Problems on a nanobody against a HIRAN domain-containing protein

Trp127 is the landmark of this site: a broad, flat aromatic side chain on a target loop, with Pro124, Gln125, Glu126, Glu128 and Lys129 beside it. The target is a HIRAN domain-containing protein from Alphaproteobacteria. Near Trp127 lie Tyr53, on a helix, and Arg99, a positive charge on another loop. The binder is a nanobody, numbered sequentially along the chain shown. Every structure and every outcome here is computed; nobody has measured binding.

Target sequence: MLPQGPAPIKRRGLLAGLAGLAGGLIAPRATQAAAAPSAPILLLESQVAGTAYYDAGKLLKGLSPGQRLTLRRQPDNRHDGLAIEVLVPDAGKLGYVPRIHNQPLARLMDAGKVLHAEVLALTPQEWEKVRIQVWMAG

Starting nanobody: EVQLVESGGGLVQAGGSLGLSCSASGLIFRLSILGWYRQAPGKQREFVARIDFGGITRYADTVKGRFTISRDNAKNTVYLQMNSLKPEDTAVYYCSSGAVFDGAYWGQGTLVTVSS

Predicted structure:
């Protein structure tokens, strides 16, 4: 089912609420043996671009929300040096992290950070068939 | 900042013709599937026409033979030529894109009114 009217994609202002203590001398964090810093850091919720061109239709039958996906840098991509492929492990390519979102993620990955992805929602009647979320360990 | 901007809408008599265009920016146009959809008052938005980056077209049954979708990759523009217009074609027409590396986007629409 196609959305009514424009579907703006805005990541700017909403994430600013997480940014931002530009603190000078912040008080030292208390050392808490019970406080595991294990909460994941959500980096992106997004469509997967290009699902109509890859085996997304065939792969869709095997996907469910919460399923883990692999992100793979493709720096030699002729069209986008910041490209990040979205893969179903052992099955195939769904598409890409959209270019409008991919620069910070690509920089993190190129710096050696491990990023995780999973299926957020399946939308087989829509133009792009898979929505994902991307996080890193806290 | 992907933008799709439709133009060419207006008032036309039944039996007449009208050409719509949609200018795209912020995406790799030649790697996009482009489409047109429409929404009449009180109705759901419906598919009209689509063209992939290889030039393969598809049309809704209600417009086959009357409407033609085309694309100009040099101008980043997709067109909808509408001939033999009927009052039932009255709707807001929306441009859409699904780009391989950019994802899916919609324009804001252009109104076409077909008078009898």
């Amino acid at each position: 089912m196609l959305p009514q009217g424009p579907a703006p994609i805005k990541r700017r202002g909403l994430l600013a609420g997480l940014a931002g203590l530009a603190g000078g001398l912040i008080a030292p964090r208390a050392t808490q043996a019970a406080a595991a810093p294990s909460a994941p850091i959500l980096l992106l919720e997004s469509q997967v671009a290009g699902t109509a061109y890859y085996d997304a239709g065939k792969l869709l039958k095997g996907l469910s929300p919460g399923q883990r996906l692999t992100l793979r840098r493709q720096p030699d991509n002729r069209h986008d040096g910041l490209a990040i492929e979205v893969l179903v492990p052992d099955a195939g390519k769904l598409g890409y992290v959209p270019r409008i979102h991919n620069q910070p993620l690509a920089r993190l990955m190129d710096a050696g950070k491990v990023l995780h992805a999973e299926v957020l929602a399946l939308t087989p009647q829509e133009w792009e068939k898979v929505r994902i979320q991307v996080w890193m360990a806290g | 900042e992907v933008q799709l901007v439709e133009s060419g809408g207006g008032l036309v008599q039944a039996g007449g013709s009208l050409g719509l265009s949609c200018s795209a920016s912020g995406l790799i146009f030649r790697l996009s599937i482009l489409g047109w959809y429409r929404q009449a008052p009180g109705k759901q938005r419906e598919f009209v026409a689509r063209i992939d980056f290889g030039g393969i077209t598809r049309y809704a049954d209600t417009v086959k033979g009357r409407f033609t979708i085309s694309r100009d990759n040099a101008k980043n523009t997709v067109y909808l030529q509408m001939n033999s217009l009927k009052p039932e074609d009255t709707a807001v027409y929306y441009c859409s894109s699904g780009a391989v590396f950019d994802g899916a986007y919609w324009g804001q629409g252009t109104l076409v009114t077909v008078s009898s």

In the starting model, the binder's Ile33 (CDR1), Tyr37 (framework) and Ala104 (CDR3) rest against Trp127. Its Phe53 (CDR2) and Val100 (CDR3) lie on Tyr53, and its Asp102 (CDR3) forms a salt bridge with Arg99. Each variant below is made from the running best at that point.

1. Q: Ile28, in CDR1, becomes threonine: Ile28Thr. What happens to the predicted ranking?
A: The variant ranks far worse, so the starting design remains the running best. Ile28 lies against the target's Arg99; with Thr28 the model no longer places the binder confidently. Perhaps threonine, smaller and more polar, is a poorer partner for the long side chain of Arg99.

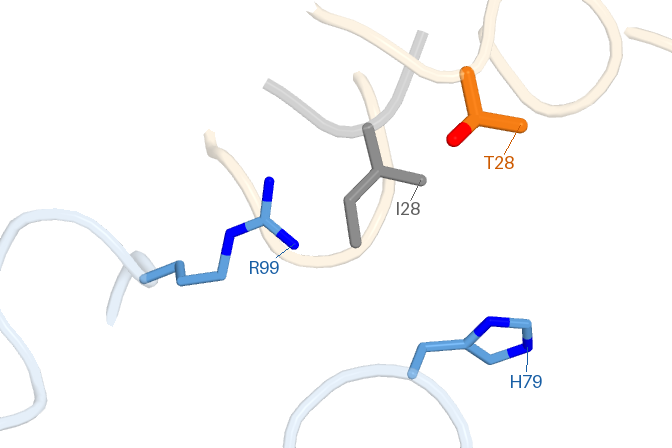
Close-up of Ile28Thr, with the old side chain gray, the new one orange and the target's His79 and Arg99 blue. Only one of the repeated predictions is pictured each time, with dashes for its possible hydrogen bonds; some don't hold up in repeat predictions, and the text doesn't count them.

2. Q: Two neighbors in CDR3 change together: Ala99Gly + Val100Ile. Is predicted affinity higher or lower?
A: Predicted affinity is higher, and both mutations are carried forward. Residue 99 touches the target only lightly before and after. Val100 has a backbone-to-backbone hydrogen bond with Gly50 and contact with Tyr53; Ile100 loses that bond but reaches Tyr53, Tyr54 and Tyr96. The larger nonpolar side chain may suit this tyrosine-rich patch, though the pair is not separated.

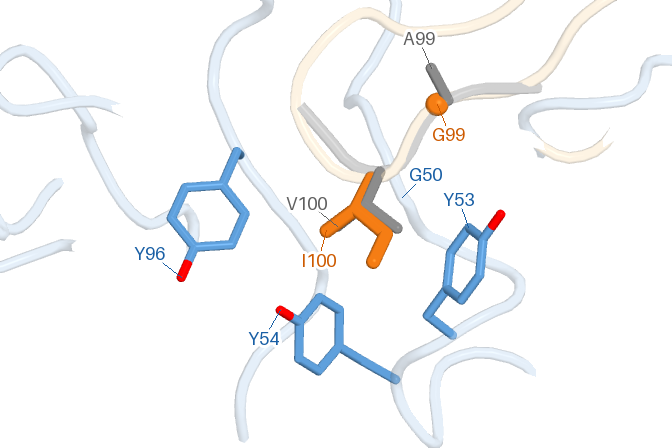
Close-up of Ala99Gly + Val100Ile, with the target's Gly50, Tyr53, Tyr54 and Tyr96.

3. Q: One mutation falls in each CDR: Ile28Pro + Phe53Leu + Asp102Val. Which way does computed binding go?
A: Computed binding goes down sharply, and the running best stands. Three contacts are at stake: Ile28 on Arg99, Phe53 on Tyr53, and the Asp102 salt bridge with Arg99. None survives in a trustworthy model. Valine has no charge to offer Arg99, a likely part of the loss, but the three mutations cannot be told apart.

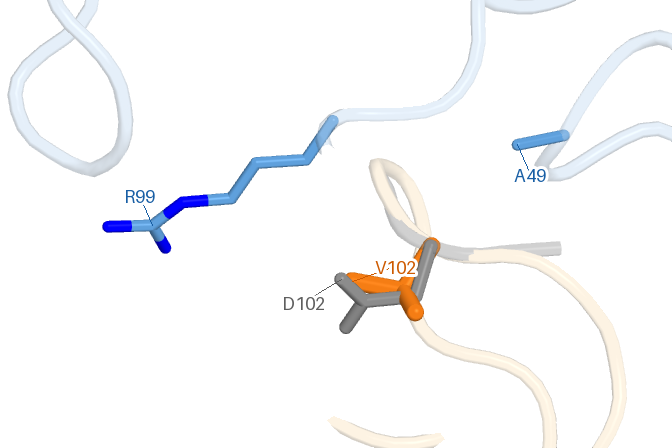
Close-up of Asp102Val, with the target's Ala49 and Arg99.

4. Q: An aromatic is added in CDR1 and another removed from CDR3: Leu31Phe + Tyr105Leu. Does the variant rank better or worse?
A: It ranks far worse and is dropped. Leu31 rests on the target's His79, while Tyr105 only grazes Gln47, Pro98 and the target's own Ile100. The variant has no reliable placement, so its contacts cannot say which mutation does the harm.

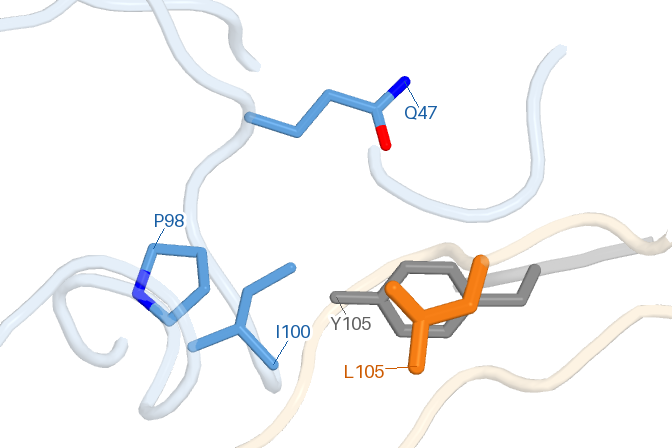
Close-up of Tyr105Leu, with the target's Gln47, Pro98 and Ile100.

5. Q: Three CDR3 positions change: Gly98Ser + Ile100Pro + Asp102Glu. Does predicted affinity increase or decrease?
A: Predicted affinity decreases by a large margin, so the running best is unchanged. Ser98 keeps the backbone hydrogen bond to Tyr53 and adds hydrogen bonds to Trp127 and Glu128, and Glu102 keeps the salt bridge with Arg99. Pro100, however, touches Tyr53 but no longer Tyr54 or Tyr96, and Phe101 loses its contact with Arg99. The shrunken nonpolar contact at 100 may matter, but the mutations come together.

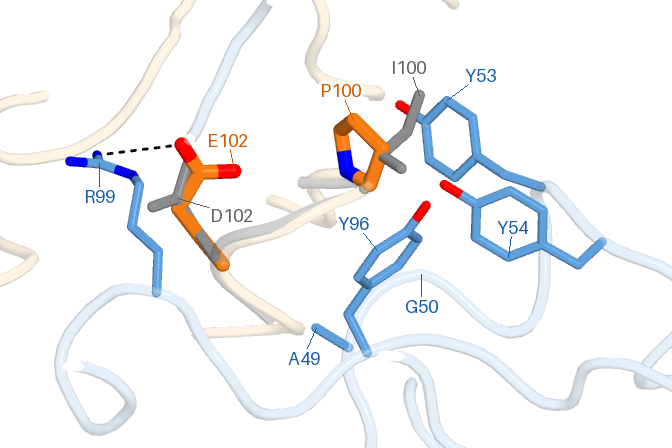
Close-up of Ile100Pro + Asp102Glu, with the target's Ala49, Gly50, Tyr53, Tyr54, Tyr96 and Arg99.

6. Q: CDR1 loses a little bulk while CDR3 gains a proline: Ile33Val + Gly99Pro. What is the outcome?
A: The variant ranks far worse; neither mutation is kept. Ile33 sits against Tyr53 and Trp127, and Gly99 lightly meets Ala49, Gly50, Tyr53 and Glu128. Neither replacement is confidently positioned. Valine fills less space than isoleucine and proline more than glycine, so either could contribute.

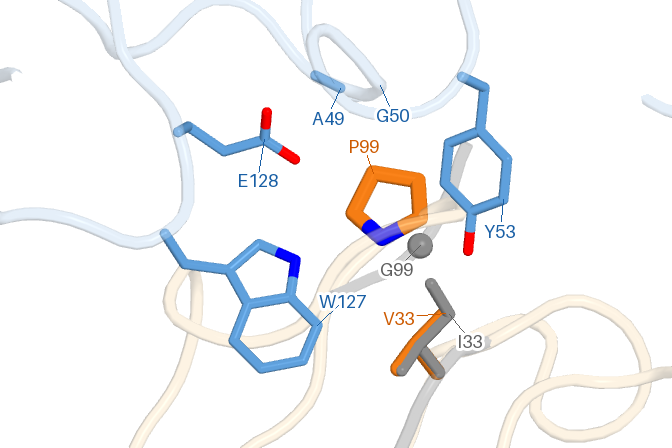
Close-up of Ile33Val + Gly99Pro, laid onto the earlier design's pose, with the target's Ala49, Gly50, Tyr53, Trp127 and Glu128.

7. Q: Ser96, at the start of CDR3, becomes a larger polar residue: Ser96Asn. Does the ranking move?
A: Hardly: predicted affinity is about the same, and the running best keeps Ser96. The serine just touches Trp127, whereas Asn96 lies against it, and the binder's Arg50 (CDR2) joins in there too. Why this added contact brings no predicted gain is not evident from the model.

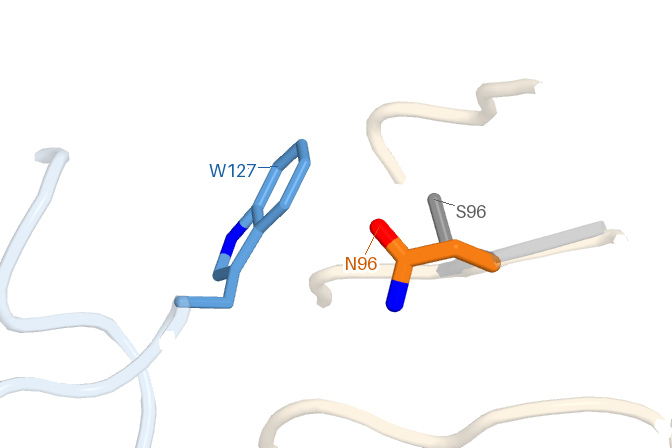
Close-up of Ser96Asn, with the target's Trp127.

8. Q: A CDR3 glycine takes on a large nonpolar side chain: Gly103Leu. Is computed binding up or down?
A: Computed binding goes down, and Gly103 stays. Gly103 only skims Gln47, Ala49 and Glu128; Leu103 presses on all three and on Pro98. Yet the binder shifts: Ile28 leaves Arg99, Leu31 leaves His79, and the backbone hydrogen bond of Ala104 moves from Gln47 to Glu128. With contacts both won and lost, the tally does not settle the cause.

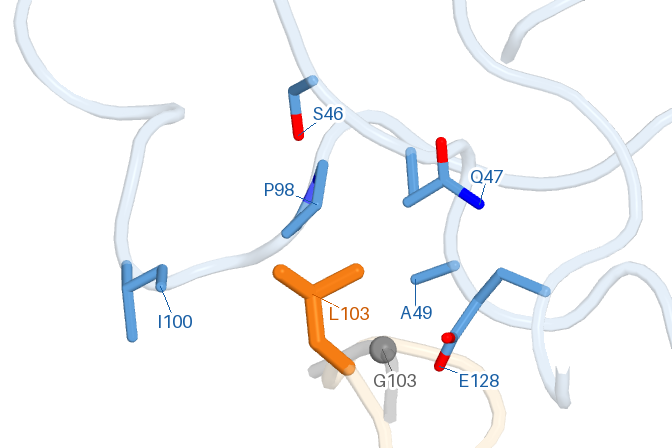
Close-up of Gly103Leu, with the target's Ser46, Gln47, Ala49, Pro98, Ile100 and Glu128.

9. Q: The glycine at 99 becomes a branched, nonpolar residue: Gly99Ile. Better or worse?
A: Far worse, in predicted rank, and Gly99 is retained. This mutation stands alone, so the drop belongs to it. Gly99 makes only slight contacts with Ala49, Gly50, Tyr53 and Glu128, and Ile99 leaves no dependable pose. A likely reading is that this spot has no room for a bulky side chain.

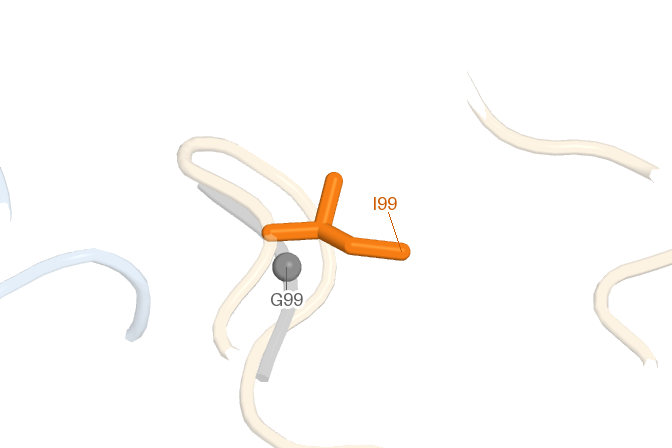
Close-up of Gly99Ile, in which no target residue is close enough to be drawn.

10. Q: Next door, a glycine gains a single methyl group: Gly98Ala. How does predicted affinity respond?
A: Predicted affinity increases, and Ala98 joins the running best. Gly98 has a backbone hydrogen bond to Tyr53; Ala98 gives that up but rests on Trp127. Tyr37 gains a hydrogen bond to Trp127, while Ile33 loses contact with Tyr53. A small nonpolar group probably suits the aromatic face of Trp127.

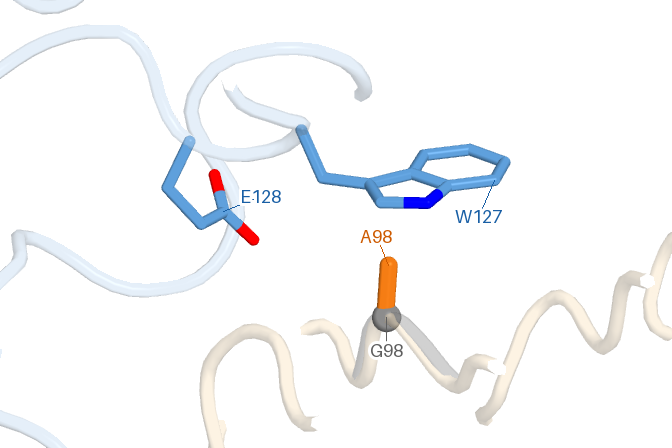
Close-up of Gly98Ala, with the target's Trp127 and Glu128.

11. Q: A large CDR3 aromatic shrinks: Phe101Val. Which way does the ranking go?
A: The variant ranks worse, so Phe101 stays for now. Phe101 covers Asn77, His79, Tyr96 and Arg99; Val101 reaches only Tyr96 and Arg99, though the backbone-to-backbone hydrogen bond with Arg99 persists. Arg30 (CDR1) also loses its hydrogen bond to His79. In this pose, valine is probably too small to cover the same surface.

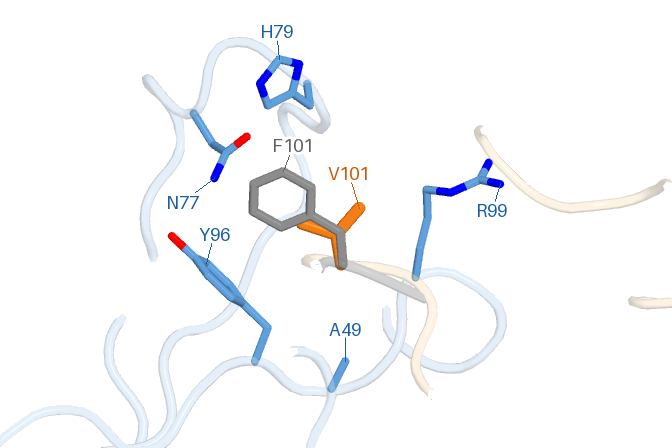
Close-up of Phe101Val, with the target's Ala49, Asn77, His79, Tyr96 and Arg99.

12. Q: Three CDR3 residues change at once: Gly99Leu + Phe101Gly + Asp102Glu. What does the prediction say?
A: Predicted affinity is far lower, and all three are rejected. Gly99 touches its neighbors lightly, Phe101 covers four target residues, and Asp102 pairs with Arg99; none of the replacements is placed with confidence. Glutamate keeps the negative charge, so lost charge is not the explanation. Bulk at 99 and the missing side chain at 101 are both plausible causes.

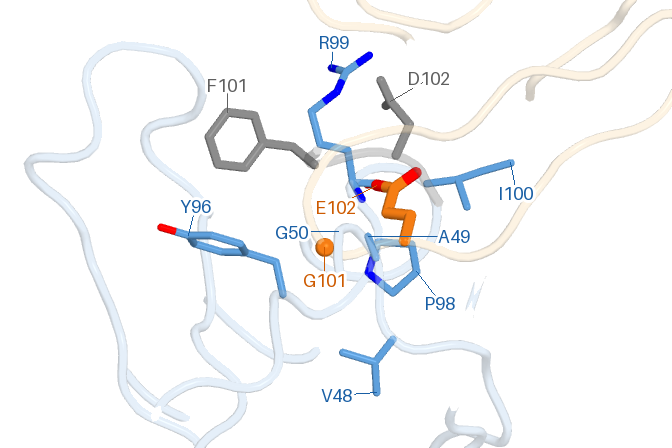
Close-up of Phe101Gly + Asp102Glu, laid onto the earlier design's pose, with the target's Val48, Ala49, Gly50, Tyr96, Pro98, Arg99 and Ile100.

13. Q: CDR3 changes again, including a reversal of charge: Ala98Pro + Phe101Val + Asp102Arg. Up or down?
A: Computed binding goes down a great deal, leaving the running best as it was. Pro98 touches Ala52, Tyr53 and Trp127 and has a backbone hydrogen bond to Tyr53, while Val101 keeps His79 and Tyr96. But Arg102 replaces the salt bridge with a positive charge beside the positive Arg99. That repulsion is a probable contributor, though the binder also shifts and Ile28, Arg30 and Leu31 lose contacts.

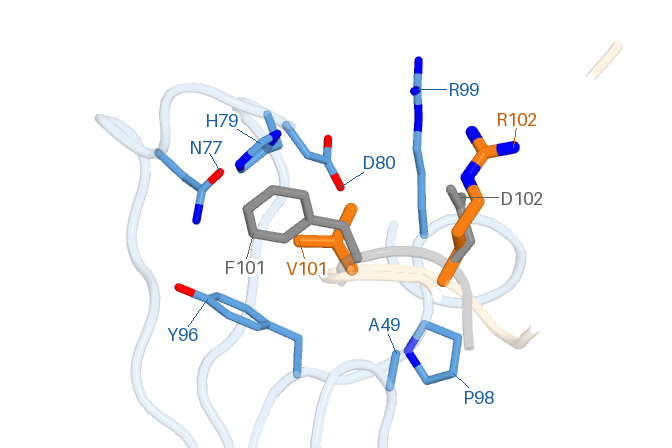
Close-up of Phe101Val + Asp102Arg, with the target's Ala49, Asn77, His79, Asp80, Tyr96, Pro98 and Arg99.

14. Q: One CDR1 and two CDR3 positions change: Ile33Leu + Phe101Val + Gly103Leu. Does this combination rank better or worse?
A: It ranks better, and all three mutations are carried forward. Ile33 touches only Trp127; Leu33 reaches Ala52, Tyr53 and Trp127 and adds a backbone hydrogen bond to Tyr53. Val101 holds His79 and Tyr96, and Leu103 covers Gln47, Pro98 and Glu128. The binder shifts, costing Ile28, Arg30 and Leu31 their contacts, while the Tyr37 side chain hydrogen-bonds to the backbones of Gln125 and Trp127. Val101 and Leu103 each ranked worse alone, so the new pose may be what accommodates them; Leu33 was not tested alone.

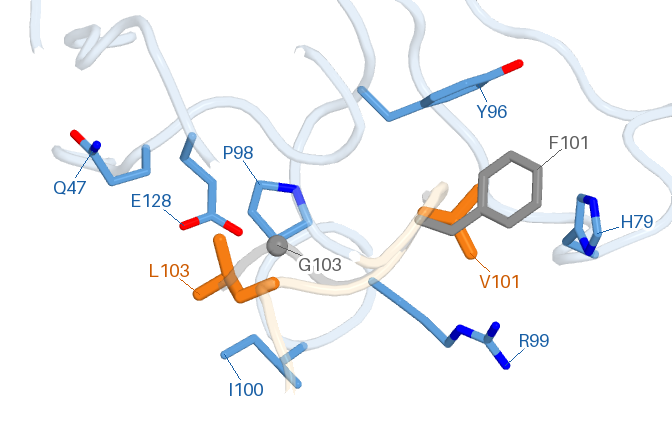
Close-up of Phe101Val + Gly103Leu, with the target's Gln47, His79, Tyr96, Pro98, Arg99, Ile100 and Glu128.

15. Q: Two CDR1 residues and one in CDR2 change: Leu31Glu + Ser32Ala + Asp52Thr. Does predicted affinity shift?
A: It stays about level, and the running best is not replaced. Residues 31 and 32 just brush Tyr53 before and after, and residue 52 has no lasting contact either way. Positions this lightly engaged would be expected to matter little.

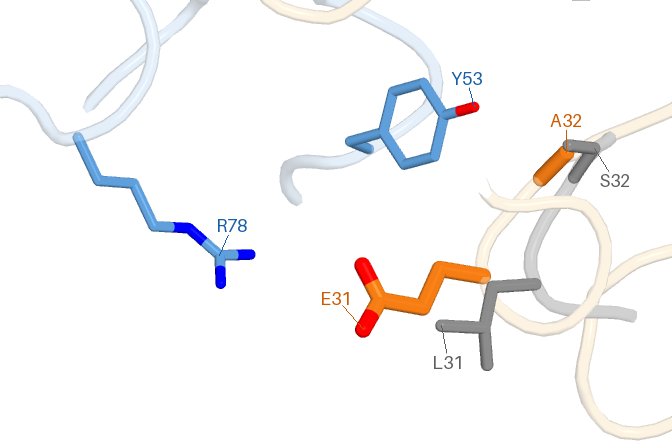
Close-up of Leu31Glu + Ser32Ala, with the target's Tyr53 and Arg78.

16. Q: Two adjacent CDR2 residues change: Phe53Pro + Gly54Asp. What follows?
A: The variant ranks far worse and is discarded. Neither original residue has a steady contact in this pose, and Asp54 only comes near the target's Arg78. The damage appears elsewhere: Leu33 loses its backbone hydrogen bond to Tyr53, and Tyr37 its bonds to the backbones of Gln125 and Trp127. Those losses may explain the drop, but not which mutation causes them.

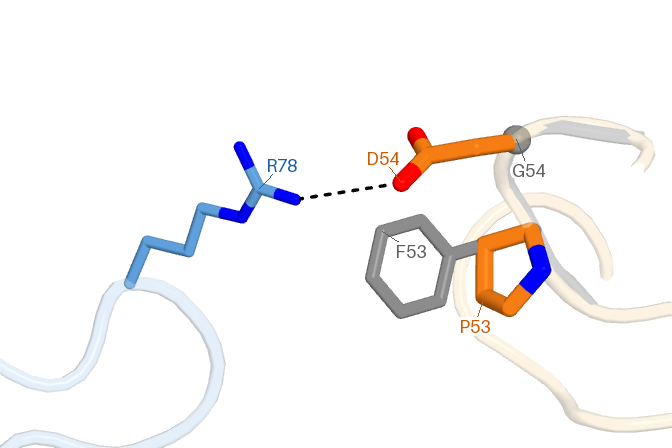
Close-up of Phe53Pro + Gly54Asp, the old binder laid onto the new pose, with the target's Arg78.

17. Q: Three leucines are replaced: Leu31Tyr + Leu33Tyr + Leu103Ile. Is predicted affinity higher or lower?
A: Much lower, so the leucines remain. Tyr33 keeps Tyr53 but loses Ala52, Trp127 and the backbone hydrogen bond. Ile103 trades Gln47 for Ala49 and the target's Ile100, and Tyr37 and Ser96 lose hydrogen bonds. Tyrosine, larger and more polar, may fit poorly where Leu33 sat, but the mutations are not separated.

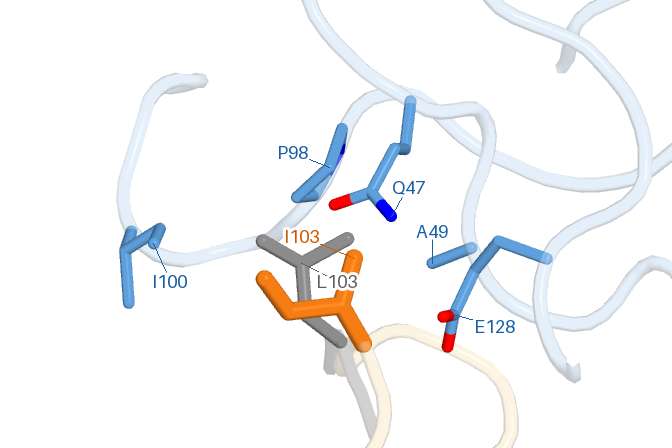
Close-up of Leu103Ile, with the target's Gln47, Ala49, Pro98, Ile100 and Glu128.

The overall best is the variant from problem 14, predicted to rank far better than the start. It carries Ile33Leu, Gly98Ala, Ala99Gly, Val100Ile, Phe101Val and Gly103Leu.

Final nanobody: EVQLVESGGGLVQAGGSLGLSCSASGLIFRLSLLGWYRQAPGKQREFVARIDFGGITRYADTVKGRFTISRDNAKNTVYLQMNSLKPEDTAVYYCSSAGIVDLAYWGQGTLVTVSS

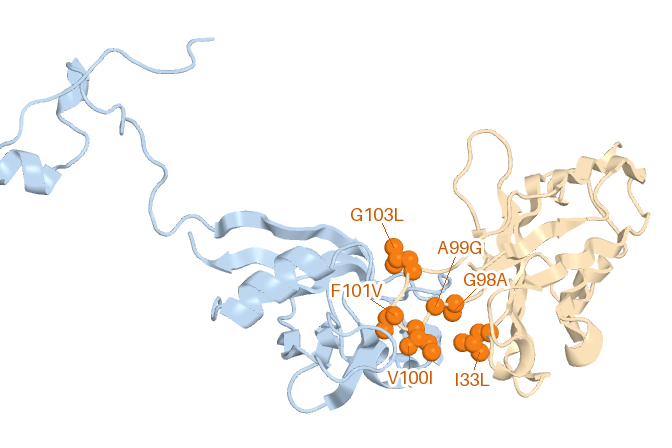
The whole final complex, with the target pale blue, the binder pale orange and the side chains that differ from the start as orange spheres.

What this target wants from a binder

The predictions favor a mostly nonpolar surface around Trp127 and Tyr53, held by hydrogen bonds at its edges. In the final model, Leu33, Tyr37, Arg50, Ser96, Ala98, Ala104 and Trp106 all touch Trp127. Position 98 wants a small nonpolar side chain: alanine is the one clear single gain, while serine and proline fail in company. Position 99 wants almost nothing: isoleucine fails alone, and leucine and proline fail in combinations.

Position 100 appears to suit isoleucine, against Tyr53 and His79 in the final pose. At 33, leucine belongs to the best combination, and valine and tyrosine to failed ones. Positions 101 and 103 depend on context: valine and leucine there rank worse singly, yet belong to the best design together with Leu33. Keep Asp102 opposite Arg99; every variant that changes it ranks far worse, always with other mutations present, and a positive charge there is especially hard to justify.

Keep Tyr37 able to hydrogen-bond to the backbones of Gln125 and Trp127. Be cautious even where contact is absent, as the CDR2 pair at 53 and 54 shows. Above all, judge a mutation in its pose, because extra contacts alone do not guarantee a better prediction.